Student: A phenylalanine stands out near the start of the target's first helix. The target is the CheW domain of a putative type IV pili signal transducer from Pseudomonadota.

Its sequence is: MASRGFVELLRIADMARSRKSGSRGGQKFDWQGIVFEIGGQRLVAPMGQVAEVLSMPEYTSVPLVKPWMLGIANIRGRLLPLTDLSRFLQVPSRLSQMSQCKVMVIDHNNVFSGLLVDQVLGIEQFTQDQYRPEAMEPNSPFAPYNHGKFFKDEQDWYVFMPSLLTQDLQYTDAAI

The starting design, a minibinder, is: SPISFPDFAEKFSTQAVKFVREEGPNYSKKELRGMFQIIFDIVKEYFSEEEIEALRNFVERILN

Predicted structure:
Amino acid sequence: MASRGFVELLRIADMARSRKSGSRGGQKFDWQGIVFEIGGQRLVAPMGQVAEVLSMPEYTSVPLVKPWMLGIANIRGRLLPLTDLSRFLQVPSRLSQMSQCKVMVIDHNNVFSGLLVDQVLGIEQFTQDQYRPEAMEPNSPFAPYNHGKFFKDEQDWYVFMPSLLTQDLQYTDAAI
Amino acid sequence: SPISFPDFAEKFSTQAVKFVREEGPNYSKKELRGMFQIIFDIVKEYFSEEEIEALRNFVERILN
Repeated sequence: MASRGFVELLRIADMARSRKSGSRGGQKFDWQGIVFEIGGQRLVAPMGQVAEVLSMPEYTSVPLVKPWMLGIANIRGRLLPLTDLSRFLQVPSRLSQMSQCKVMVIDHNNVFSGLLVDQVLGIEQFTQDQYRPEAMEPNSPFAPYNHGKFFKDEQDWYVFMPSLLTQDLQYTDAAI
Repeated sequence: SPISFPDFAEKFSTQAVKFVREEGPNYSKKELRGMFQIIFDIVKEYFSEEEIEALRNFVERILN
């Protein structure tokens, strides 16, 4: 008996089949990502996994939580837990003040969370022929959340997957 | 329109993580690997071996 979750994986796999039936050659496809920096590392997150980007909001500190859990912000009536992502990943912050951070809002898989990053550099577009499946080095603090890269403009654009972070027990347990 | 590998990888990764979190405790790791291998067998005609290996490596990360 197929599970509901596995049936959805089969539906996603079927999307690859539509590529074969509708294509005889390499059509270029646009892929969009939000480019950000954290701990000196440039990364790109899929546009579909970032609900919005905010300047650092006012927040209320929460006692007796992990050091990377800064507190709770009220964003238009919803309570948004704020994660100091550099501290969670144990990479150095490149900013002198937290007020300079940007917040990437993640709102999917029943997780509503704000990730503090050092900078958001904009939106970048890529094509399928620019994708490279090579992962970051396993020792990188970003590697658990990485899914390949794009090569464009003579540089690597490693993909950061918020969906991998929101499923990490170290992250979700601390979010209480 | 045809799906690109980066768009496929995004959708696959999101659903794979959800599936393993919500339903994974109902299965052994061996069973989960077999279920994902069914997916890889379906899509291997449409993506390169390097792309399939990236998906497999991703699955191994979320199962550990």

What surrounds that phenylalanine?

Tutor: Target Phe6 lines up with Leu9, Ile12, Ala13 and Ala16 in a hydrophobic stripe, which the binder's first two helices cover. The binder's third helix lies near target Pro133 and His147. Every structure and binding effect here is a model's prediction, not a measurement.

Student: Take the starting design as the reference. What about Asp7Glu, Gln15Glu and Ala16Leu? Binder Gln15 hydrogen-bonds to the target's Gly5 backbone, while Asp7 and Ala16 only graze target Trp31 and Leu9, respectively.

Tutor: The variant is predicted to be neutral, so the reference stays. Glu15 loses the hydrogen bond, probably because a carboxylate cannot donate one, but still lies against target Glu8, Leu9 and Ile12. The other changes add no contact of their own.

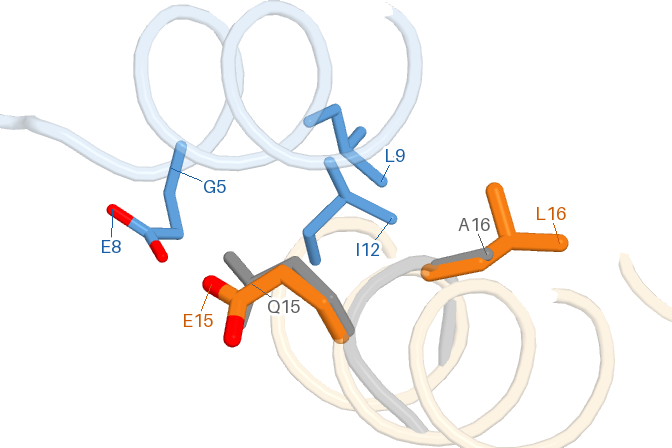
Gln15Glu and Ala16Leu near target Gly5, Glu8, Leu9 and Ile12, with old side chains gray, new ones orange and target residues blue. Only one of the repeated predictions is pictured each time, with dashes for its possible hydrogen bonds; a bond that most other predictions lack is treated as absent in the text.

Student: And Phe8Lys with Leu55Ile? Binder Phe8 covers target Ile12, Ala13 and Ala16, and Leu55 brushes target His147.

Tutor: It is predicted to bind more weakly, with no reliable placement on the target. A charge on the hydrophobic stripe is a plausible cause, though neither change is isolated.

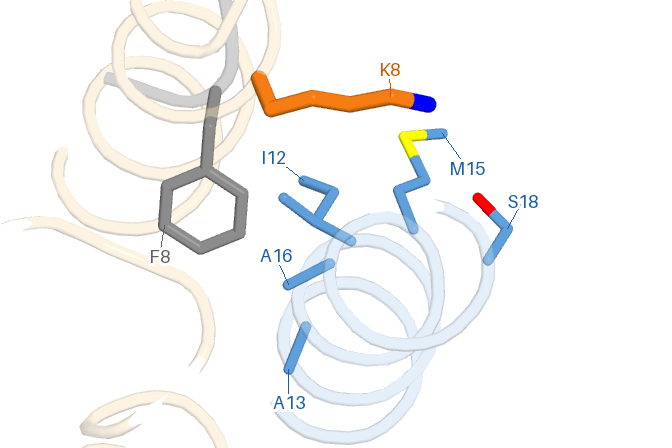
Phe8Lys, overlaid on the earlier pose, beside target Ile12, Ala13 and Ala16.

Student: What about Ser13Glu and Phe19Met? Binder Ser13 skims target His147, Met161 and Ser163, and Phe19 rests on target Gly5, Phe6 and Leu9.

Tutor: This variant is predicted to bind more tightly and becomes the reference. Met19, flexible but still hydrophobic, keeps those partners, while Glu13 finds no stable one. The binder shifts, bringing its Tyr27 and Glu31 against target Arg76 and its Lys30 into a salt bridge with target Glu58. That may explain the gain, but neither change can claim it alone.

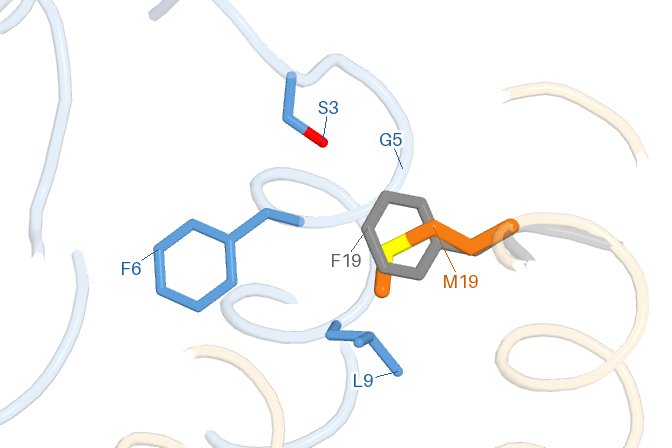
Phe19Met beside target Gly5, Phe6 and Leu9, with the old binder overlaid on the new pose.

Student: Next are Lys11Val, Gln37Ser and Ile38Met. Binder Lys11 lies on target Ile12 and Met15, Gln37 grazes target Ser55, and Ile38 meets target Phe6, Val53, Leu54 and Lys102.

Tutor: The predicted effect is negative, and the binder's position becomes uncertain. Valine is shorter than lysine and less suited to a helix, but any of these changes could contribute.

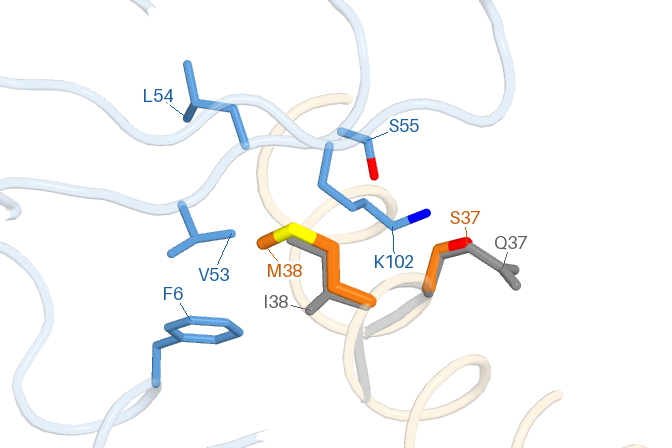
Ile38Met and Gln37Ser, overlaid on the earlier pose, near target Phe6, Val53, Leu54, Ser55 and Lys102.

Student: How about Ile3Val, Ile38Lys and Ala54Met? Binder Ile3 touches target Met15, Ile38 occupies that patch by target Phe6, and Ala54 has no consistent partner.

Tutor: It is predicted to bind far more tightly, so all three carry forward. The pose shifts again, giving up the salt bridge to target Glu58. Val3 touches target Met15 and Arg19, and its backbone hydrogen-bonds to Ser18 and Arg19. Lys38 keeps only target Phe6, while Met54 reaches target Pro133 and His147. An anchored tail and a longer hydrophobic side chain at 54 may both help.

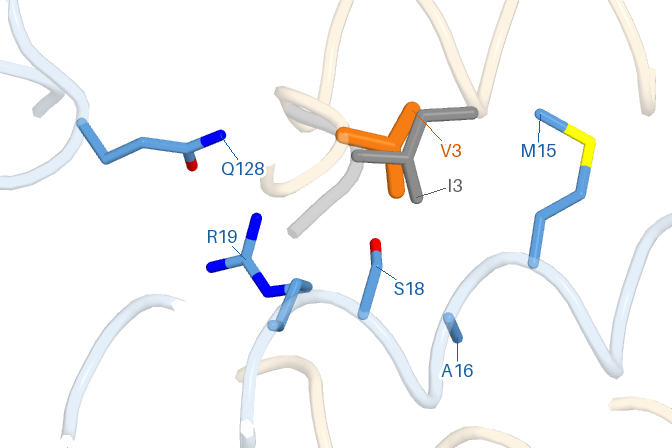
Ile3Val near target Met15, Ser18 and Arg19, with the old binder overlaid on the new pose.

Student: What do Lys11Leu and Glu51Met do? Binder Lys11 still touches target Ile12 and Met15, and Glu51 sits against target Tyr131 and Pro133.

Tutor: They are predicted to be deleterious. Met51 keeps its partners, but Leu11 retains only target Ile12, and binder Val3 loses its hydrogen bonds to target Ser18 and Arg19. Removing a negative charge near that arginine may matter.

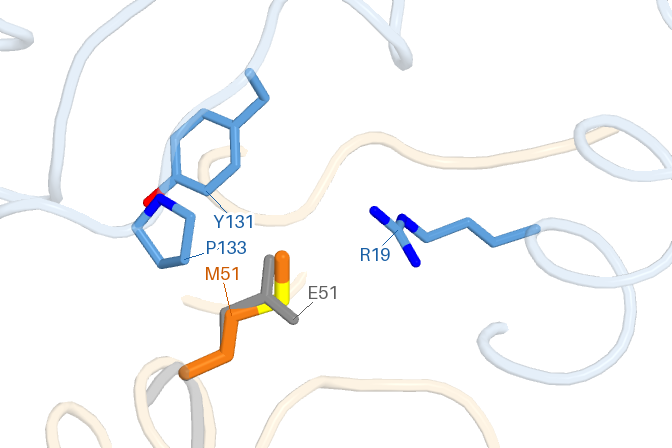
Glu51Met among target Arg19, Tyr131 and Pro133.

Student: And Ala16Phe with Tyr46Glu? Binder Ala16 is just within reach of target Leu9. Tyr46 spans target Ala16, Arg17, Arg19 and Lys20, with a backbone hydrogen bond to Arg19.

Tutor: The variant is much less likely to bind, by the model. Phe16 gains nothing. Glu46 keeps target Arg17 and Lys20 and makes a backbone hydrogen bond to the latter, but leaves Ala16 and Arg19. The binder's tail also loses contacts. Opposite charge may be a poor substitute for a broad ring here.

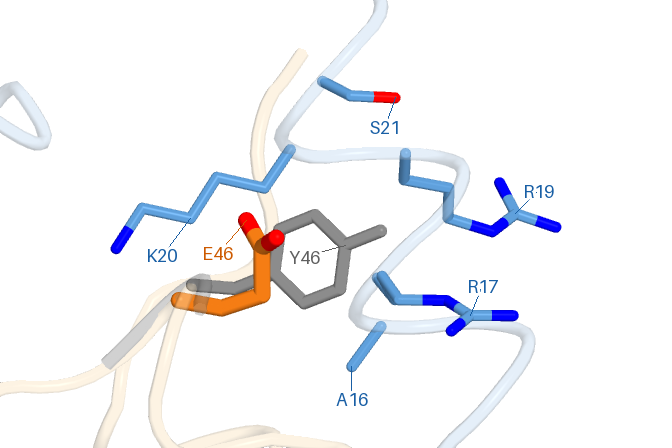
Tyr46Glu beside target Ala16, Arg17, Arg19 and Lys20.

Student: What of Glu10Thr, Lys11Arg and Glu23Val? Binder Glu10 hydrogen-bonds to target His108, Lys11 lies along the stripe, and Glu23 hydrogen-bonds to target Ser3 and the Gly5 backbone.

Tutor: The predicted effect is strongly negative, with no dependable pose. Valine's side chain cannot hydrogen-bond and threonine has less reach than glutamate, so polar anchors may be lost.

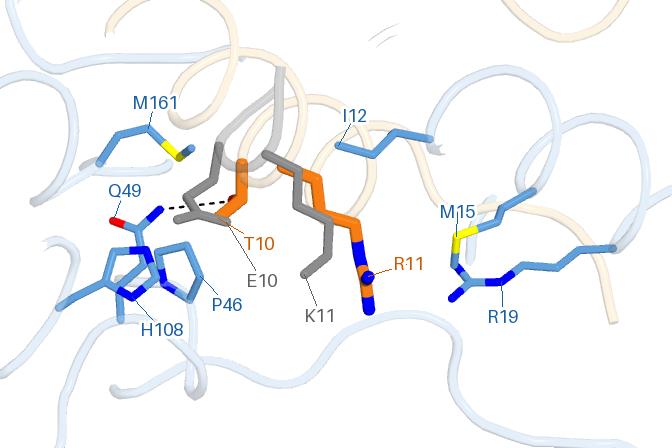
Glu10Thr and Lys11Arg near target Ile12, Met15 and His108.

Student: And Pro2His with Glu51Asp? Binder Pro2 touches target Gly22, and Glu51 lies on target Tyr131 and Pro133.

Tutor: It is predicted to bind far more weakly, and the model cannot place it with confidence. Losing proline could loosen the tail, or aspartate could be too short.

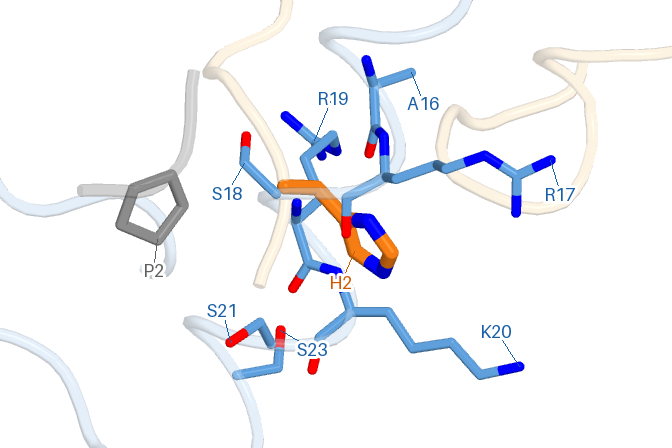
Pro2His, overlaid on the earlier pose, near target Ser18, Arg19, Lys20 and Ser21.

Student: What about Glu13Arg alone? In this reference, binder Glu13 touches target His147 and hydrogen-bonds to it.

Tutor: It is predicted to be strongly deleterious, leaving no trustworthy pose. Arginine is bulkier, reverses the charge and cannot accept a hydrogen bond through its side chain, so it probably suits that histidine poorly.

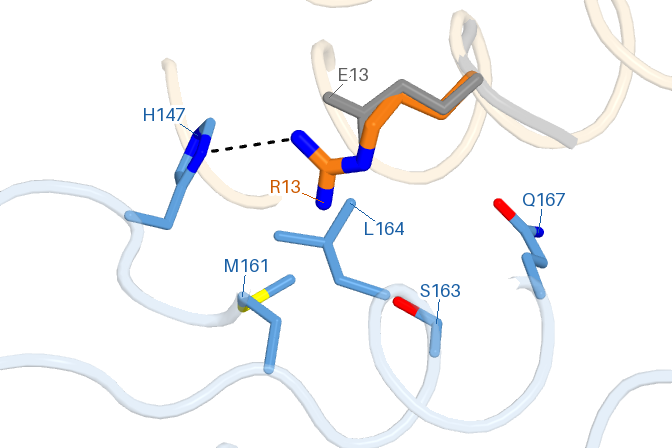
Glu13Arg near target His147, Met161, Ser163 and Leu164.

Student: And Lys11Leu by itself, where the lysine meets target Ile12 and Met15?

Tutor: The predicted effect is about nil, and the reference stands. Leucine keeps both partners, suggesting that lysine's carbon chain matters more than its charge. This points to Glu51Met, alone or in combination, as the trouble in the earlier pair.

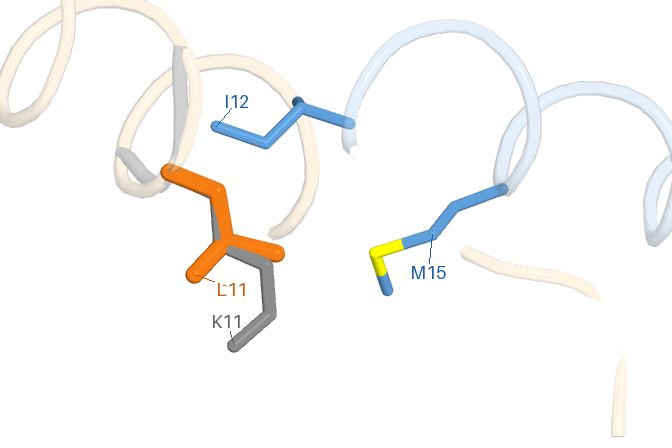
Lys11Leu beside target Ile12 and Met15.

Student: How does Phe47Lys fare? Binder Phe47, in the loop after the second helix, rests against target Ala16 and Arg19.

Tutor: It is predicted to bind much more weakly. Lys47 only brushes target Ala16, and binder Val3 loses target Met15 and its hydrogen bond to Ser18. A ring can lie against arginine, whereas lysine probably repels it and unsettles the nearby tail.

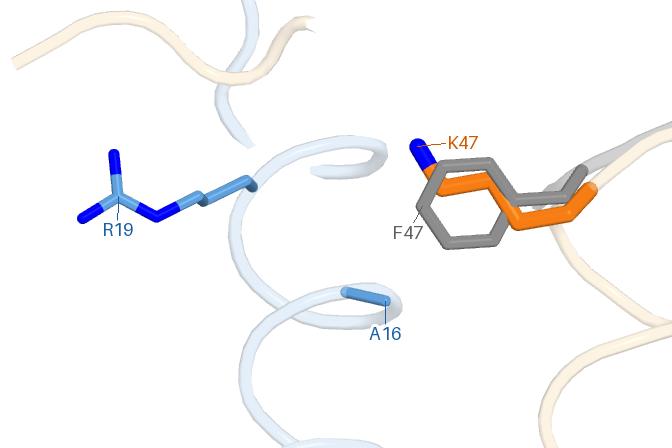
Phe47Lys beside target Ala16 and Arg19.

Student: What about Glu23Ser, Phe47Gln and Ser48Ala? Binder Glu23 bonds to target Ser3 and Gly5, Phe47 meets target Ala16 and Arg19, and Ser48 grazes target Pro133.

Tutor: The variant is far less likely to bind, by the model, and its placement is unclear. That fits a need for the ring at 47, although shortening Glu23 could also hurt.

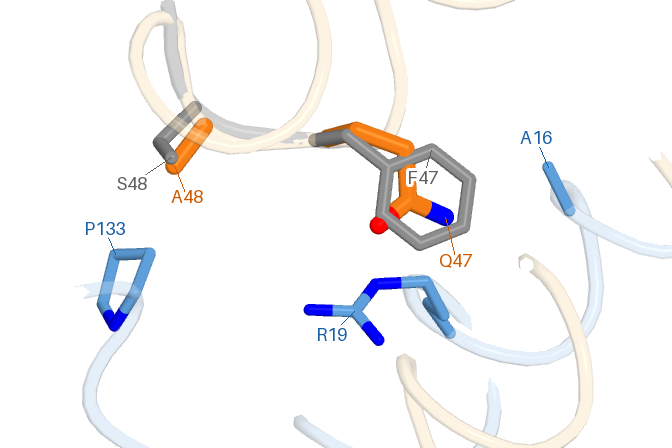
Phe47Gln and Ser48Ala, overlaid on the earlier pose, near target Ala16, Arg19 and Pro133.

Student: And Ser1Arg, Glu13His and Tyr46Phe? Binder Ser1 skims target Ser18, Glu13 bonds to target His147, and Tyr46 covers target Ala16, Arg17, Arg19 and Lys20.

Tutor: The predicted effect is large and negative. Arg1 only grazes target Arg19. His13 still touches target His147 but hydrogen-bonds to Ser163 instead. Phe46 loses target Arg19, and the tail again sheds contacts. A ring at 46 may not suffice, but the other changes cloud that inference.

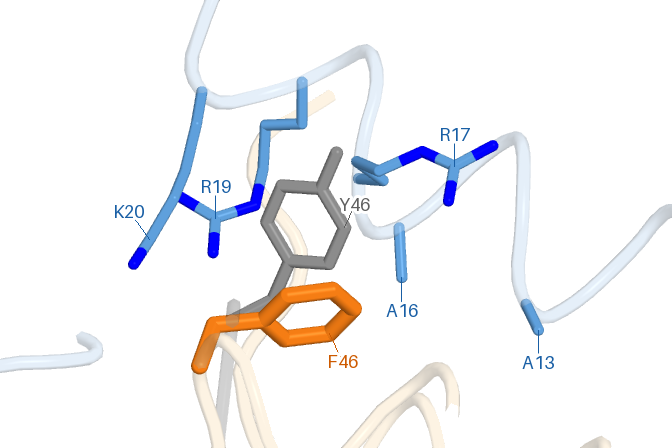
Tyr46Phe near target Ala16, Arg17, Arg19 and Lys20.

Student: What about Gln15Ala, Tyr46Trp and Phe58Met? Binder Gln15 bonds to target Gly5 and touches Glu8, Leu9 and Ile12. Tyr46 covers the end of that target helix, and Phe58 meets target Leu164.

Tutor: It is predicted to bind far more weakly, without a credible pose. Alanine offers less surface, and tryptophan may be too large, but the causes cannot be separated.

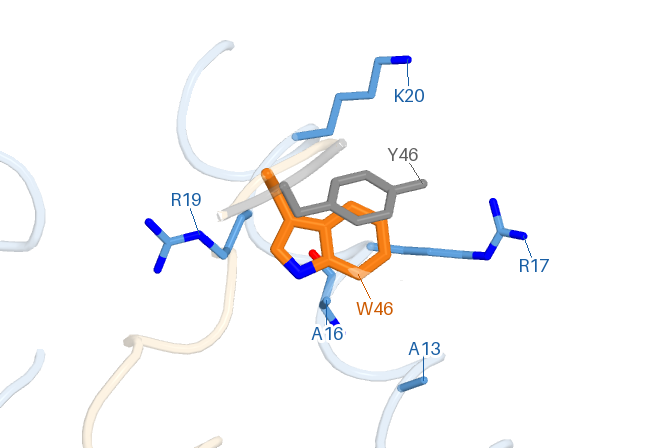
Tyr46Trp, overlaid on the earlier pose, near target Ala16, Arg17, Arg19 and Lys20.

Student: And Ile39Val, Glu51Asp and Arg61Tyr? Binder Ile39 sits on target Phe6, Leu9 and Leu10, Glu51 on target Tyr131 and Pro133, and Arg61 brushes target Pro144.

Tutor: Together they are predicted to be highly deleterious, and no pose is convincing. Valine may underfill the stripe. Glu51Asp has now appeared in two poor variants, though never alone.

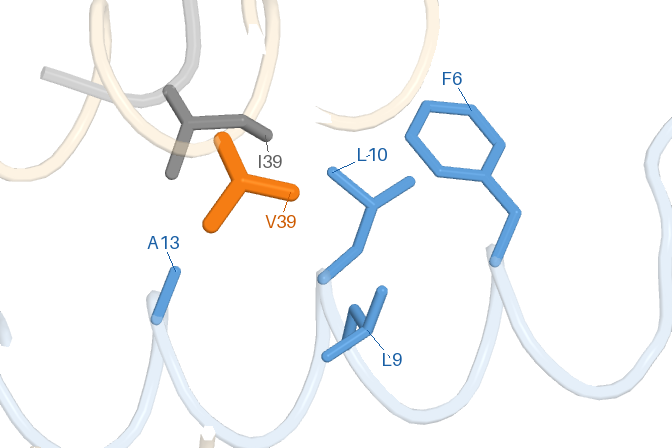
Ile39Val beside target Phe6, Leu9 and Leu10.

Student: What about Lys11Glu and Lys38Val? Binder Lys11 touches target Ile12 and Met15, and Lys38 touches target Phe6.

Tutor: The variant is much less likely to bind, by the model, which finds no firm placement. Leucine is tolerated at 11, so lost positive charge there is an unlikely explanation. An acid beside hydrophobic residues, or a short side chain at 38, is more plausible.

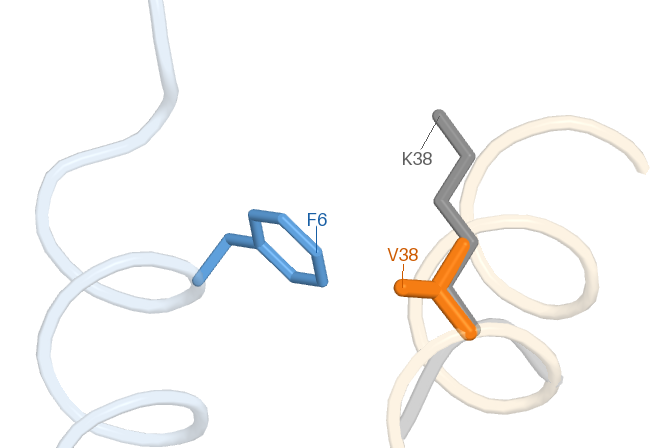
Lys38Val, overlaid on the earlier pose, beside target Phe6.

Student: And Val43Ile? Binder Val43 lies against target Ala13 and Ala16.

Tutor: It is predicted to be beneficial and becomes the reference. Ile43 touches only target Ala13. Binder Pro2 moves from target Gly22 to Arg19, and binder Val17 meets target Gln167. The extra carbon may improve the fit, but the contacts do not clearly explain the gain.

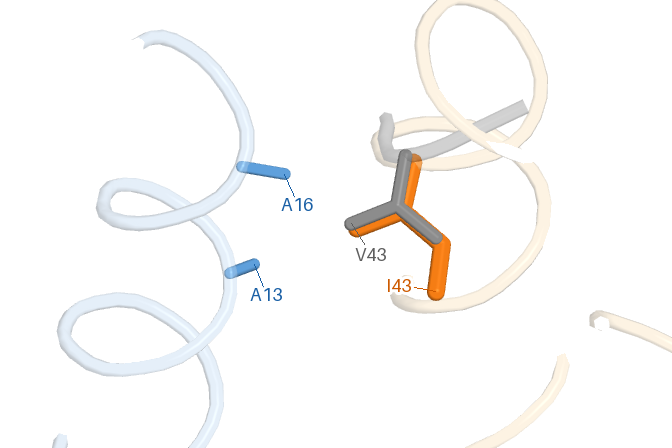
Val43Ile beside target Ala13 and Ala16.

Student: Which design is best overall?

Tutor: That one, combining Ile3Val, Ser13Glu, Phe19Met, Ile38Lys, Val43Ile and Ala54Met. It is predicted to bind far more tightly than the start, with a confidently modelled interface.

Its sequence is: SPVSFPDFAEKFETQAVKMVREEGPNYSKKELRGMFQKIFDIIKEYFSEEEIEMLRNFVERILN

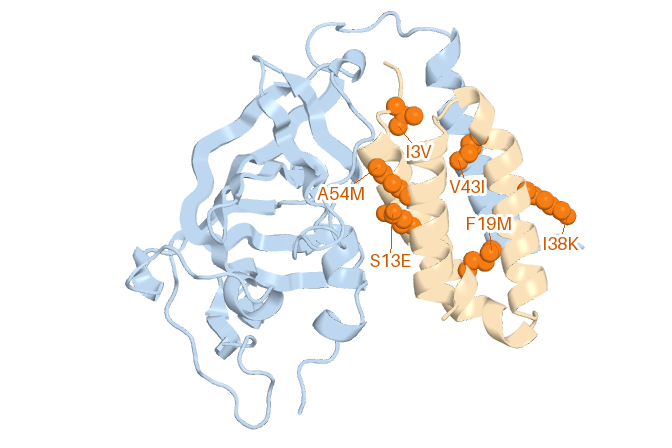
The final complex, with the target pale blue, the binder pale orange and side chains that differ from the start as orange spheres.

Student: So what does this target want from a binder?

Tutor: The predictions favor hydrophobic cover for the stripe from target Phe6 to Ala16, supplied by binder Phe8, Met19, Ile39 and Ile43, with lysine or leucine at 11. Around target Arg19 they favor binder Phe47 and Tyr46, a tail that hydrogen-bonds through its backbone at Val3, and Glu51, which forms a salt bridge with that arginine in the final model.

They also favor binder Met54 against target Pro133 and His147, and glutamates at binder positions 10, 13 and 23, which hydrogen-bond to target His108, His147 and Ser3, respectively.

The clearest things to avoid are arginine at binder position 13 and lysine at 47, each sharply unfavorable on its own in the model. With less certainty, since these changes come in groups, the predictions discourage a charge at 8, replacing Tyr46, and shortening or neutralizing the binder's interface glutamates.